The target was the HIT domain-containing protein from the Microgenomates group.

Target sequence: MCDFCDNNILQKQSLFFNDIAGFIYPRKPVIFGHVMLVPKRHVEYFYDLTDIEIIEMRNLIKKLFEGFKNIHHATGFNLFTNNGQKADQHIPHVHWQIFMRFNNEKYSPYDVLNGKIDRENISSLDKEWEKRKDRIAKLIKH

Starting minibinder sequence: MTEEEEVEAVFARASAEARRRGVTEEDIRNFLEENYPEGLVREFKSQGAETLPALARQAAERIVSYAEGMRKLSQ

Folding the sequences together gives this model.
Amino acid sequence: MCDFCDNNILQKQSLFFNDIAGFIYPRKPVIFGHVMLVPKRHVEYFYDLTDIEIIEMRNLIKKLFEGFKNIHHATGFNLFTNNGQKADQHIPHVHWQIFMRFNNEKYSPYDVLNGKIDRENISSLDKEWEKRKDRIAKLIKH
Amino acid sequence: MTEEEEVEAVFARASAEARRRGVTEEDIRNFLEENYPEGLVREFKSQGAETLPALARQAAERIVSYAEGMRKLSQ
Repeated sequence: MCDFCDNNILQKQSLFFNDIAGFIYPRKPVIFGHVMLVPKRHVEYFYDLTDIEIIEMRNLIKKLFEGFKNIHHATGFNLFTNNGQKADQHIPHVHWQIFMRFNNEKYSPYDVLNGKIDRENISSLDKEWEKRKDRIAKLIKH
Repeated sequence: MTEEEEVEAVFARASAEARRRGVTEEDIRNFLEENYPEGLVREFKSQGAETLPALARQAAERIVSYAEGMRKLSQ
């Protein structure tokens, strides 16, 4: 059973799910506005998503981005998905990585990923992580 | 005044104004935690705000707008 099918992990990290797909808040976000989007069905590779799943996942990104735009003045987002262990797919379940982007951001997510900037020391063990998760969830649940 | 001192003064003034307009301490803290204040000051300057009072007014509007937006989402 992979992490994205595990009810305990979903209860802790889920931002929003409908019958088709949902958002998960990372245990250690790279930046503020880092989220993951997954199909509810256990599917390992991007190309095995159904047309309905792809359409719904695209619609969910639009909805979340509108919330980030309206509340946090996000101006764009990055979207990527790792497929295969050597491509850093550490959970064998499709997940789209999303970085919300801001004109006033301190650094880009790529500065963190390439080691130029240390990641903020916030994880799912911290009360502030829970508060951030709950605030982000409001952007999609309304 | 150093850039750090300017940013601190801007957000001290903006937070005081936001409190006067009824924004909670929690919303102010959340706003400051979720934003990069130096980046915001640079953004406001690029939009023509040049004085400490003008920068603080723009910052206060952002804090108030944030708090109102979050309140509307909490139905």

All structures and binding effects described here were computed rather than measured and should be read as predictions.

The prediction for the binder substitution L40D placed it below the starting design, which served as the initial baseline. L40, in helix 3 of the binder, had rested against target N104, whereas the aspartate mutant could not be placed on the target with confidence. Exchanging a nonpolar side chain for a short, charged one probably removed useful packing and added a group that is costly to draw out of water. Leucine was retained.

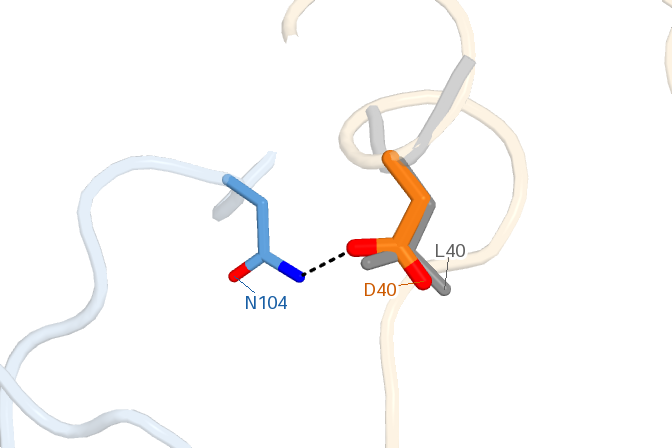
Binder substitution L40D beside target N104, with the old side chain in gray, the new one in orange and the target residue in blue. In every panel, a dashed line is a polar contact in that particular model; the text counts only contacts that most of the models share.

Modeling suggested that Y66Q greatly loosened binding relative to the baseline. Y66, in binder helix 4, had lain against I71 and H72 in a helix of the target, and no reliable binding mode emerged with glutamine in its place. Glutamine can form hydrogen bonds but lacks a broad aromatic face, so the ring was probably needed to cover this partly nonpolar patch. The substitution was discarded.

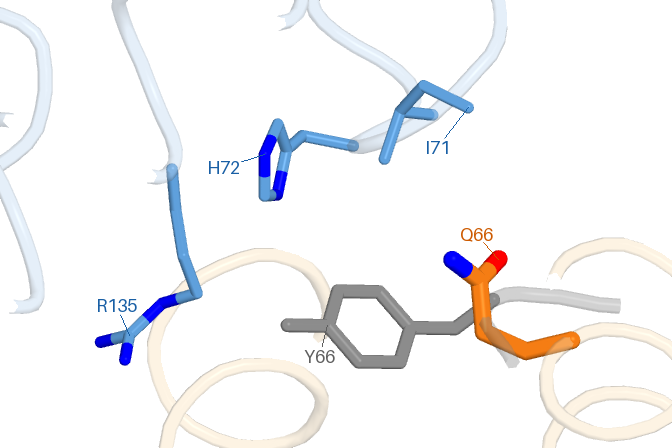
The Y66Q mutant laid onto the earlier design's pose, with target I71, H72 and R135.

The E34R mutant fell far short of the baseline in predicted binding. E34, in binder helix 2, had formed a salt bridge with target R135 while packing against that residue and target F32 and H72. With arginine at this position, the arrangement of the complex became uncertain. Reversing the charge presumably turned attraction to R135 into repulsion, and the longer side chain may also have been hard to accommodate. The baseline was unchanged.

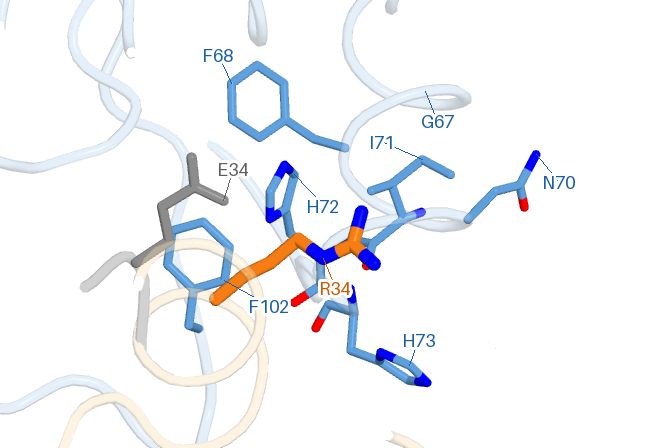
The E34R mutant laid onto the earlier design's pose, with target residues including F68, I71, H72, H73 and F102.

When N30G and S74G were examined together, predicted binding was sharply diminished. In the baseline, N30 in binder helix 2 had packed against and hydrogen-bonded to target R135, and S74 in helix 4 had hydrogen-bonded to target K138. The double mutant had no well-defined position on the target. Glycine offers no side chain for such contacts and tends to destabilize helices, and either effect could have contributed. The loss could not be assigned to one substitution, and neither was kept.

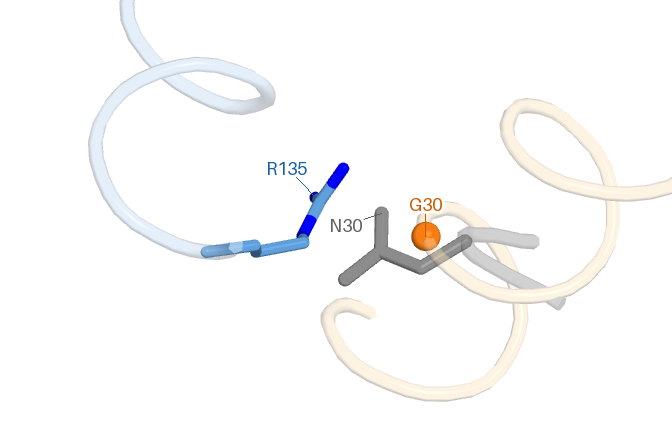
Binder substitution N30G with target R135.

With N30D, the binder was predicted to hold the target more firmly. Aspartate preserved the packing against target R135 and made a salt bridge where asparagine had made a hydrogen bond. Because the two side chains are nearly the same size and shape, the gain most likely came from placing a negative charge beside the positive guanidinium group of the arginine. N30D was carried forward into the baseline.

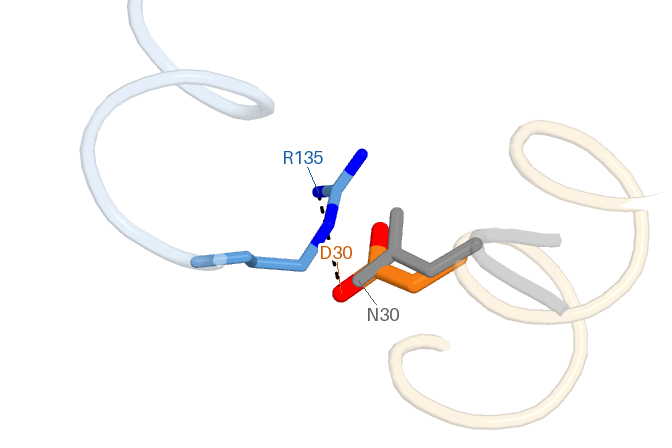
Binder substitution N30D with target R135.

Introducing Y36S produced a decline in predicted binding. Y36, in the loop between binder helices 2 and 3, had leaned on target K106, and serine still touched that residue. An aromatic ring can cover much more of a lysine's hydrocarbon chain than serine can, so the remaining contact was probably poorer. A close approach between two acids, binder E33 and target E120, also disappeared, but any relief was evidently insufficient. Tyrosine was retained.

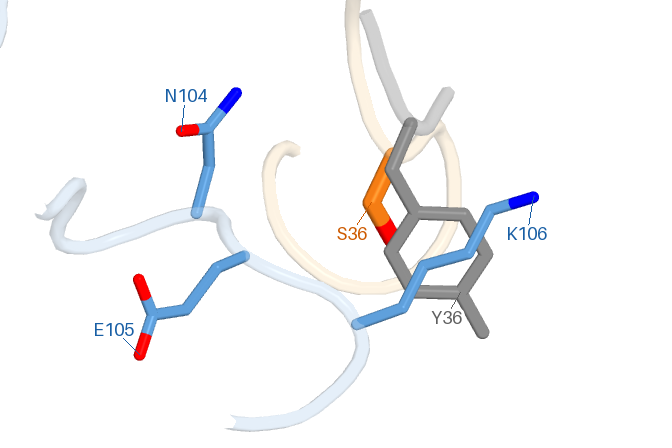
Binder substitution Y36S with target N104, E105 and K106.

Evaluation of G39L with E43N placed the mutant far below the baseline in predicted binding. G39 and E43, both in binder helix 3, had only grazed target N104, yet the mutant yielded no dependable model of the complex. Such light contacts did not explain so large a loss. Leucine may have needed room that glycine had left free, or the glutamate's reach and charge may have mattered, but the two effects were not separated. Both substitutions were dropped.

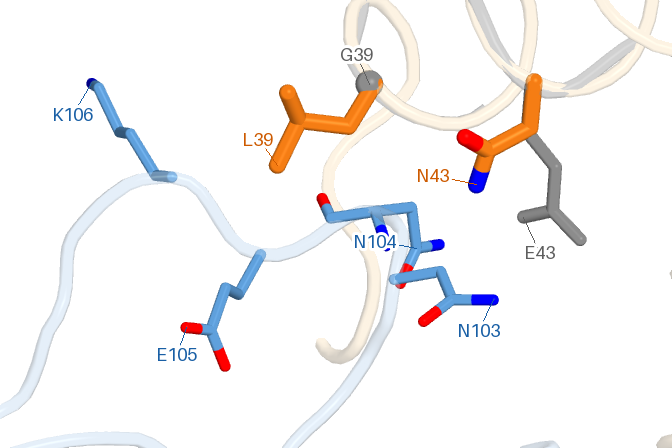
The G39L and E43N mutant laid onto the earlier design's pose, with target N103, N104, E105 and K106.

The calculations suggested that Y36D made binding much weaker than in the baseline. The binder's loop tyrosine had packed against target K106, and with aspartate there the binder's placement was no longer trustworthy. An acid might have seemed a natural partner for lysine, but proximity alone does not ensure a salt bridge. Together with Y36S, the result suggested that this position depended on the size and flat surface of the ring. Y36 again stayed.

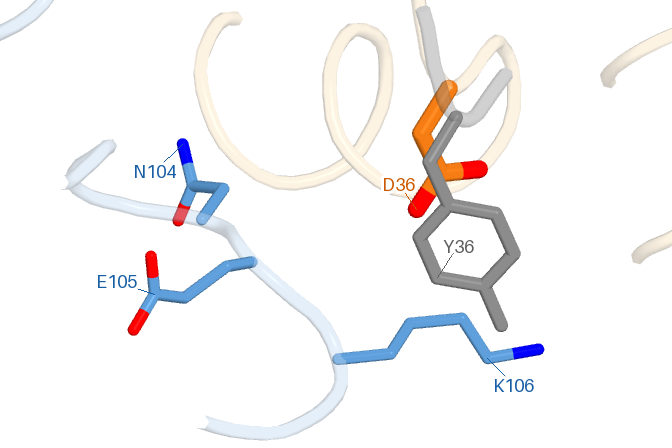
Binder substitution Y36D with target N104, E105 and K106.

The E34D mutant far outperformed the baseline in predicted binding. The shorter acid in binder helix 2 still lay against target F32 and H72. It no longer packed against target R135, but it kept that salt bridge and added another to target R132. The neighboring binder residue E33 also gained a backbone hydrogen bond with R132. Removing one methylene group apparently positioned the carboxylate to engage both arginines and may have let the helix settle closer. Read alongside E34R, this pointed to a site that favored both negative charge and a short side chain. E34D joined N30D in the baseline.

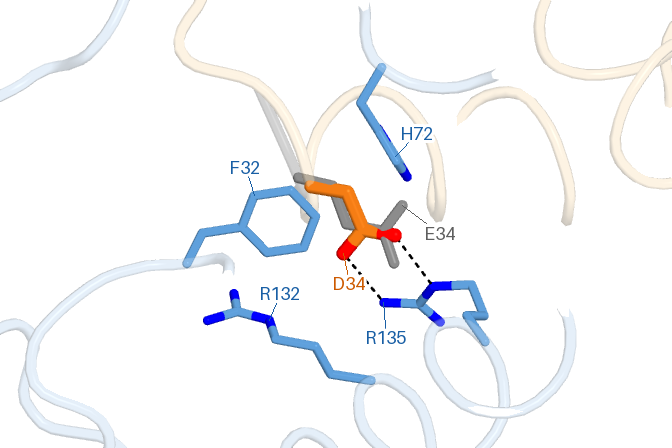
Binder substitution E34D with target F32, H72, R132 and R135.

R29K was examined next, and predicted binding was essentially unaffected. R29, in binder helix 2, had made no persistent contact with the target, while the lysine came near the similarly charged target K131. Both lysines are flexible, and water may have screened their repulsion enough to leave little cost. The substitution was not adopted.

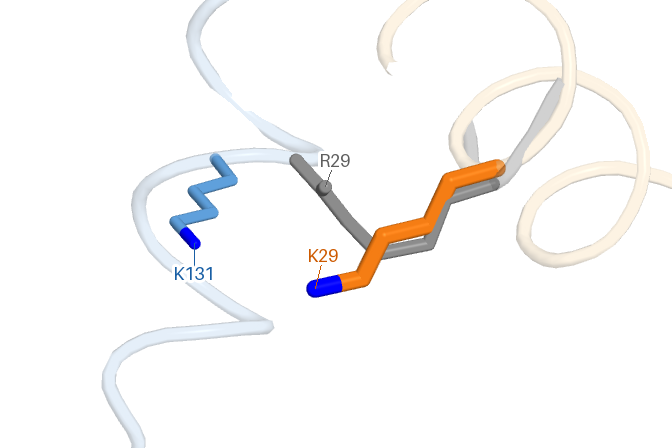
Binder substitution R29K with target K131.

With E33D and L40A, the binder was predicted to hold the target less firmly. In binder helix 2, D33 kept the backbone hydrogen bond with target R132 but lost the salt bridge to it, while remaining close to the negative charge of target E128. In helix 3, A40 only brushed target N104, against which leucine had packed. Either loss could have accounted for the decline. Shortening an acid had added a salt bridge at position 34 but here coincided with losing one, suggesting that the useful length depended on local geometry. Neither substitution was kept.

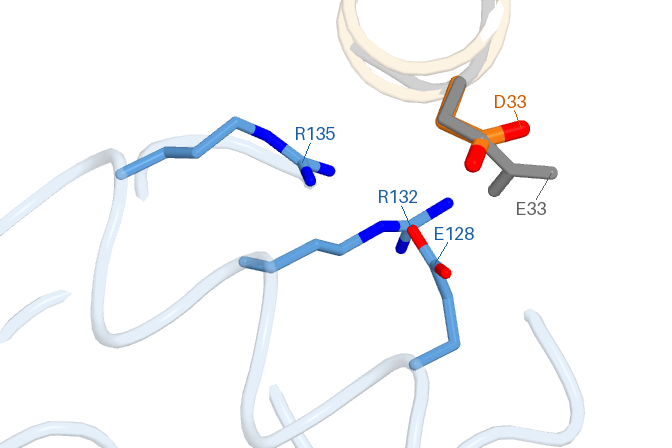
Binder substitution E33D with target E128, R132 and R135.

Introducing E33S and E38P together gave an improvement in predicted binding. S33 in binder helix 2 gave up the salt bridge to target R132, but it formed hydrogen bonds with both target E128 and R132 and preserved the backbone hydrogen bond. A small, neutral hydroxyl can both donate and accept hydrogen bonds, which plausibly suited these opposite charges better than an acid that repelled one of them. Binder D34 now lay near the like charge of target E128, without canceling the gain.

Position 38, at the start of binder helix 3, made no lasting target contact as either glutamate or proline. Proline is often well tolerated in the first turn of a helix and might have stiffened the backbone there, so the improvement could not be credited to serine alone. Both substitutions entered the baseline.

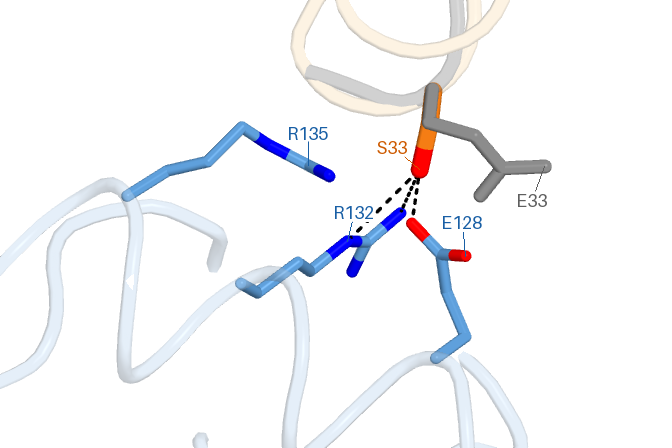
Binder substitution E33S with target E128, R132 and R135.

The prediction for R29K on this updated baseline placed it about level with its parent. This time it was the arginine in binder helix 2 that lay near target K131, and the lysine that had no consistent contact. The pattern was the reverse of the earlier R29K comparison, with the same outcome, which suggested that this meeting of positive charges carried little weight. R29 was retained.

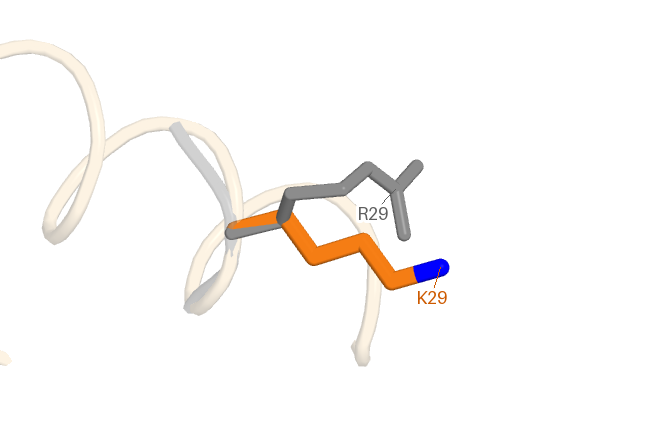
Binder substitution R29K, with no target residue close enough to be drawn.

The modeled complex suggested that R29K combined with E50R left binding much as it was. K29 again lacked the arginine's approach to target K131, and position 50, in a binder loop, did not engage the target with either charge. Binder L73 picked up a packing contact with target K138, with no evident benefit. The charge reversal was probably tolerated because it lay outside the interface. Neither substitution was carried forward.

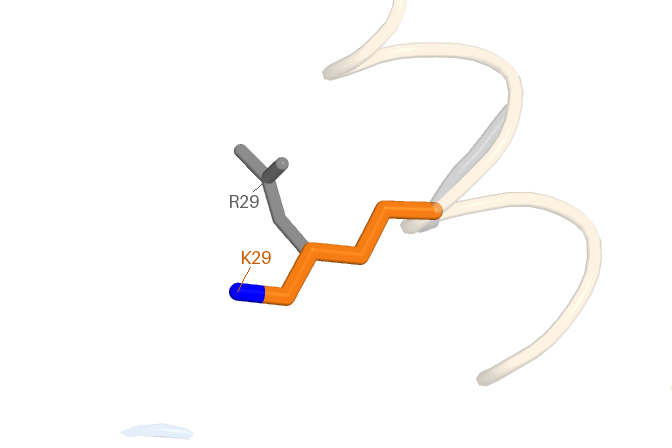
Binder substitution R29K in the double mutant, with no target residue near enough to be shown.

In predicted binding, the L40E mutant greatly underperformed the baseline. The packing of binder L40 against target N104 gave way to a glutamate close to the negatively charged target E120, and the binder shifted on the target. Binder Y36 lost its contact with target K106, and binder E43 lost a hydrogen bond that it made to target N104 in the baseline. New contacts formed from binder N35, P37 and R42 to target H72, E120 and F102, respectively, but did not compensate. As with L40D, an acid appeared to be a poor replacement for the leucine, which may have helped seat helix 3 against the target loop. The substitution was rejected.

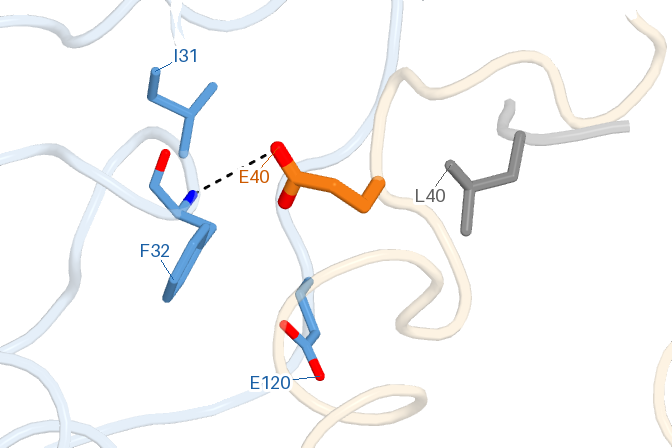
Binder substitution L40E, with the old binder laid onto the new pose, beside target I31, F32 and E120.

When E8R and A9R were examined together, predicted binding was largely unchanged. Both positions lay in binder helix 1 and had no sustained contact with the target before or after substitution. The added positive charge was presumably too far from the target's arginines to matter, in contrast to E34R. The baseline was kept.

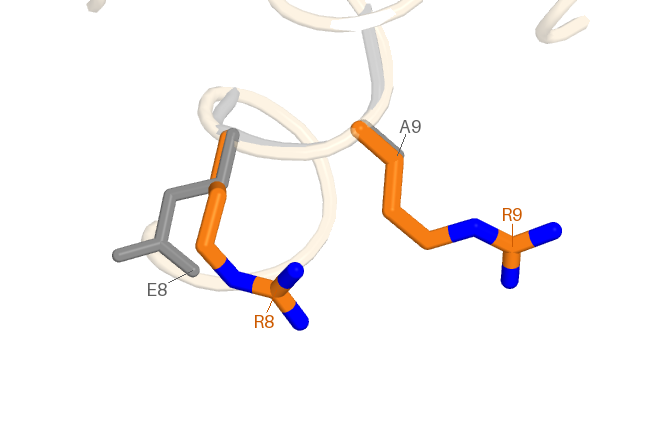
Binder substitutions E8R and A9R, with no target residue close enough to be drawn.

The best design overall carried N30D, E33S, E34D and E38P. Its predicted binding was far better than that of the starting design, and its interface was modeled with confidence.

Final minibinder sequence: MTEEEEVEAVFARASAEARRRGVTEEDIRDFLSDNYPPGLVREFKSQGAETLPALARQAAERIVSYAEGMRKLSQ

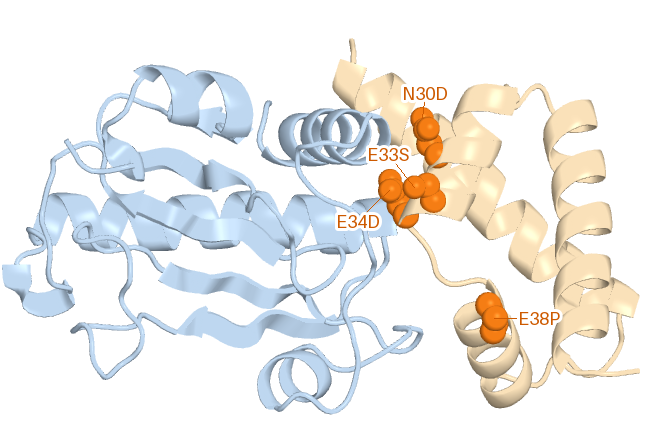
The whole final complex, with the target in pale blue, the binder in pale orange and the side chains that differ from the start as orange spheres.

The predictions favored a binder that presented short acids from helix 2 to the target's arginines: aspartate at position 30 for target R135, and aspartate at position 34 for both R132 and R135. At binder position 33, which faced the opposite charges of target E128 and R132, they favored a small, neutral hydrogen-bonding residue, although serine was tested only together with proline at position 38.

Beyond this charged patch, the models favored large side chains that could pack: tyrosine at binder position 66 against target I71 and H72, tyrosine at 36 against target K106, and leucine at 40 against target N104. Binder R62 contacted target H73, and binder M70 and L73 helped cover target I71, but these positions were never varied. Binder E43 and S74 supplied hydrogen bonds to target N104 and K138, respectively, though their individual importance was not isolated.

The predictions argued against arginine at binder position 34, acids at 40 and smaller polar replacements for either tyrosine, as well as the pairs N30G with S74G, G39L with E43N, and E33D with L40A. The substitutions tried at binder positions 8, 9, 29 and 50 made little difference. Added negative charge was favored where it met a target arginine with little change in shape, and disfavored where it replaced a leucine or tyrosine that packed against the target.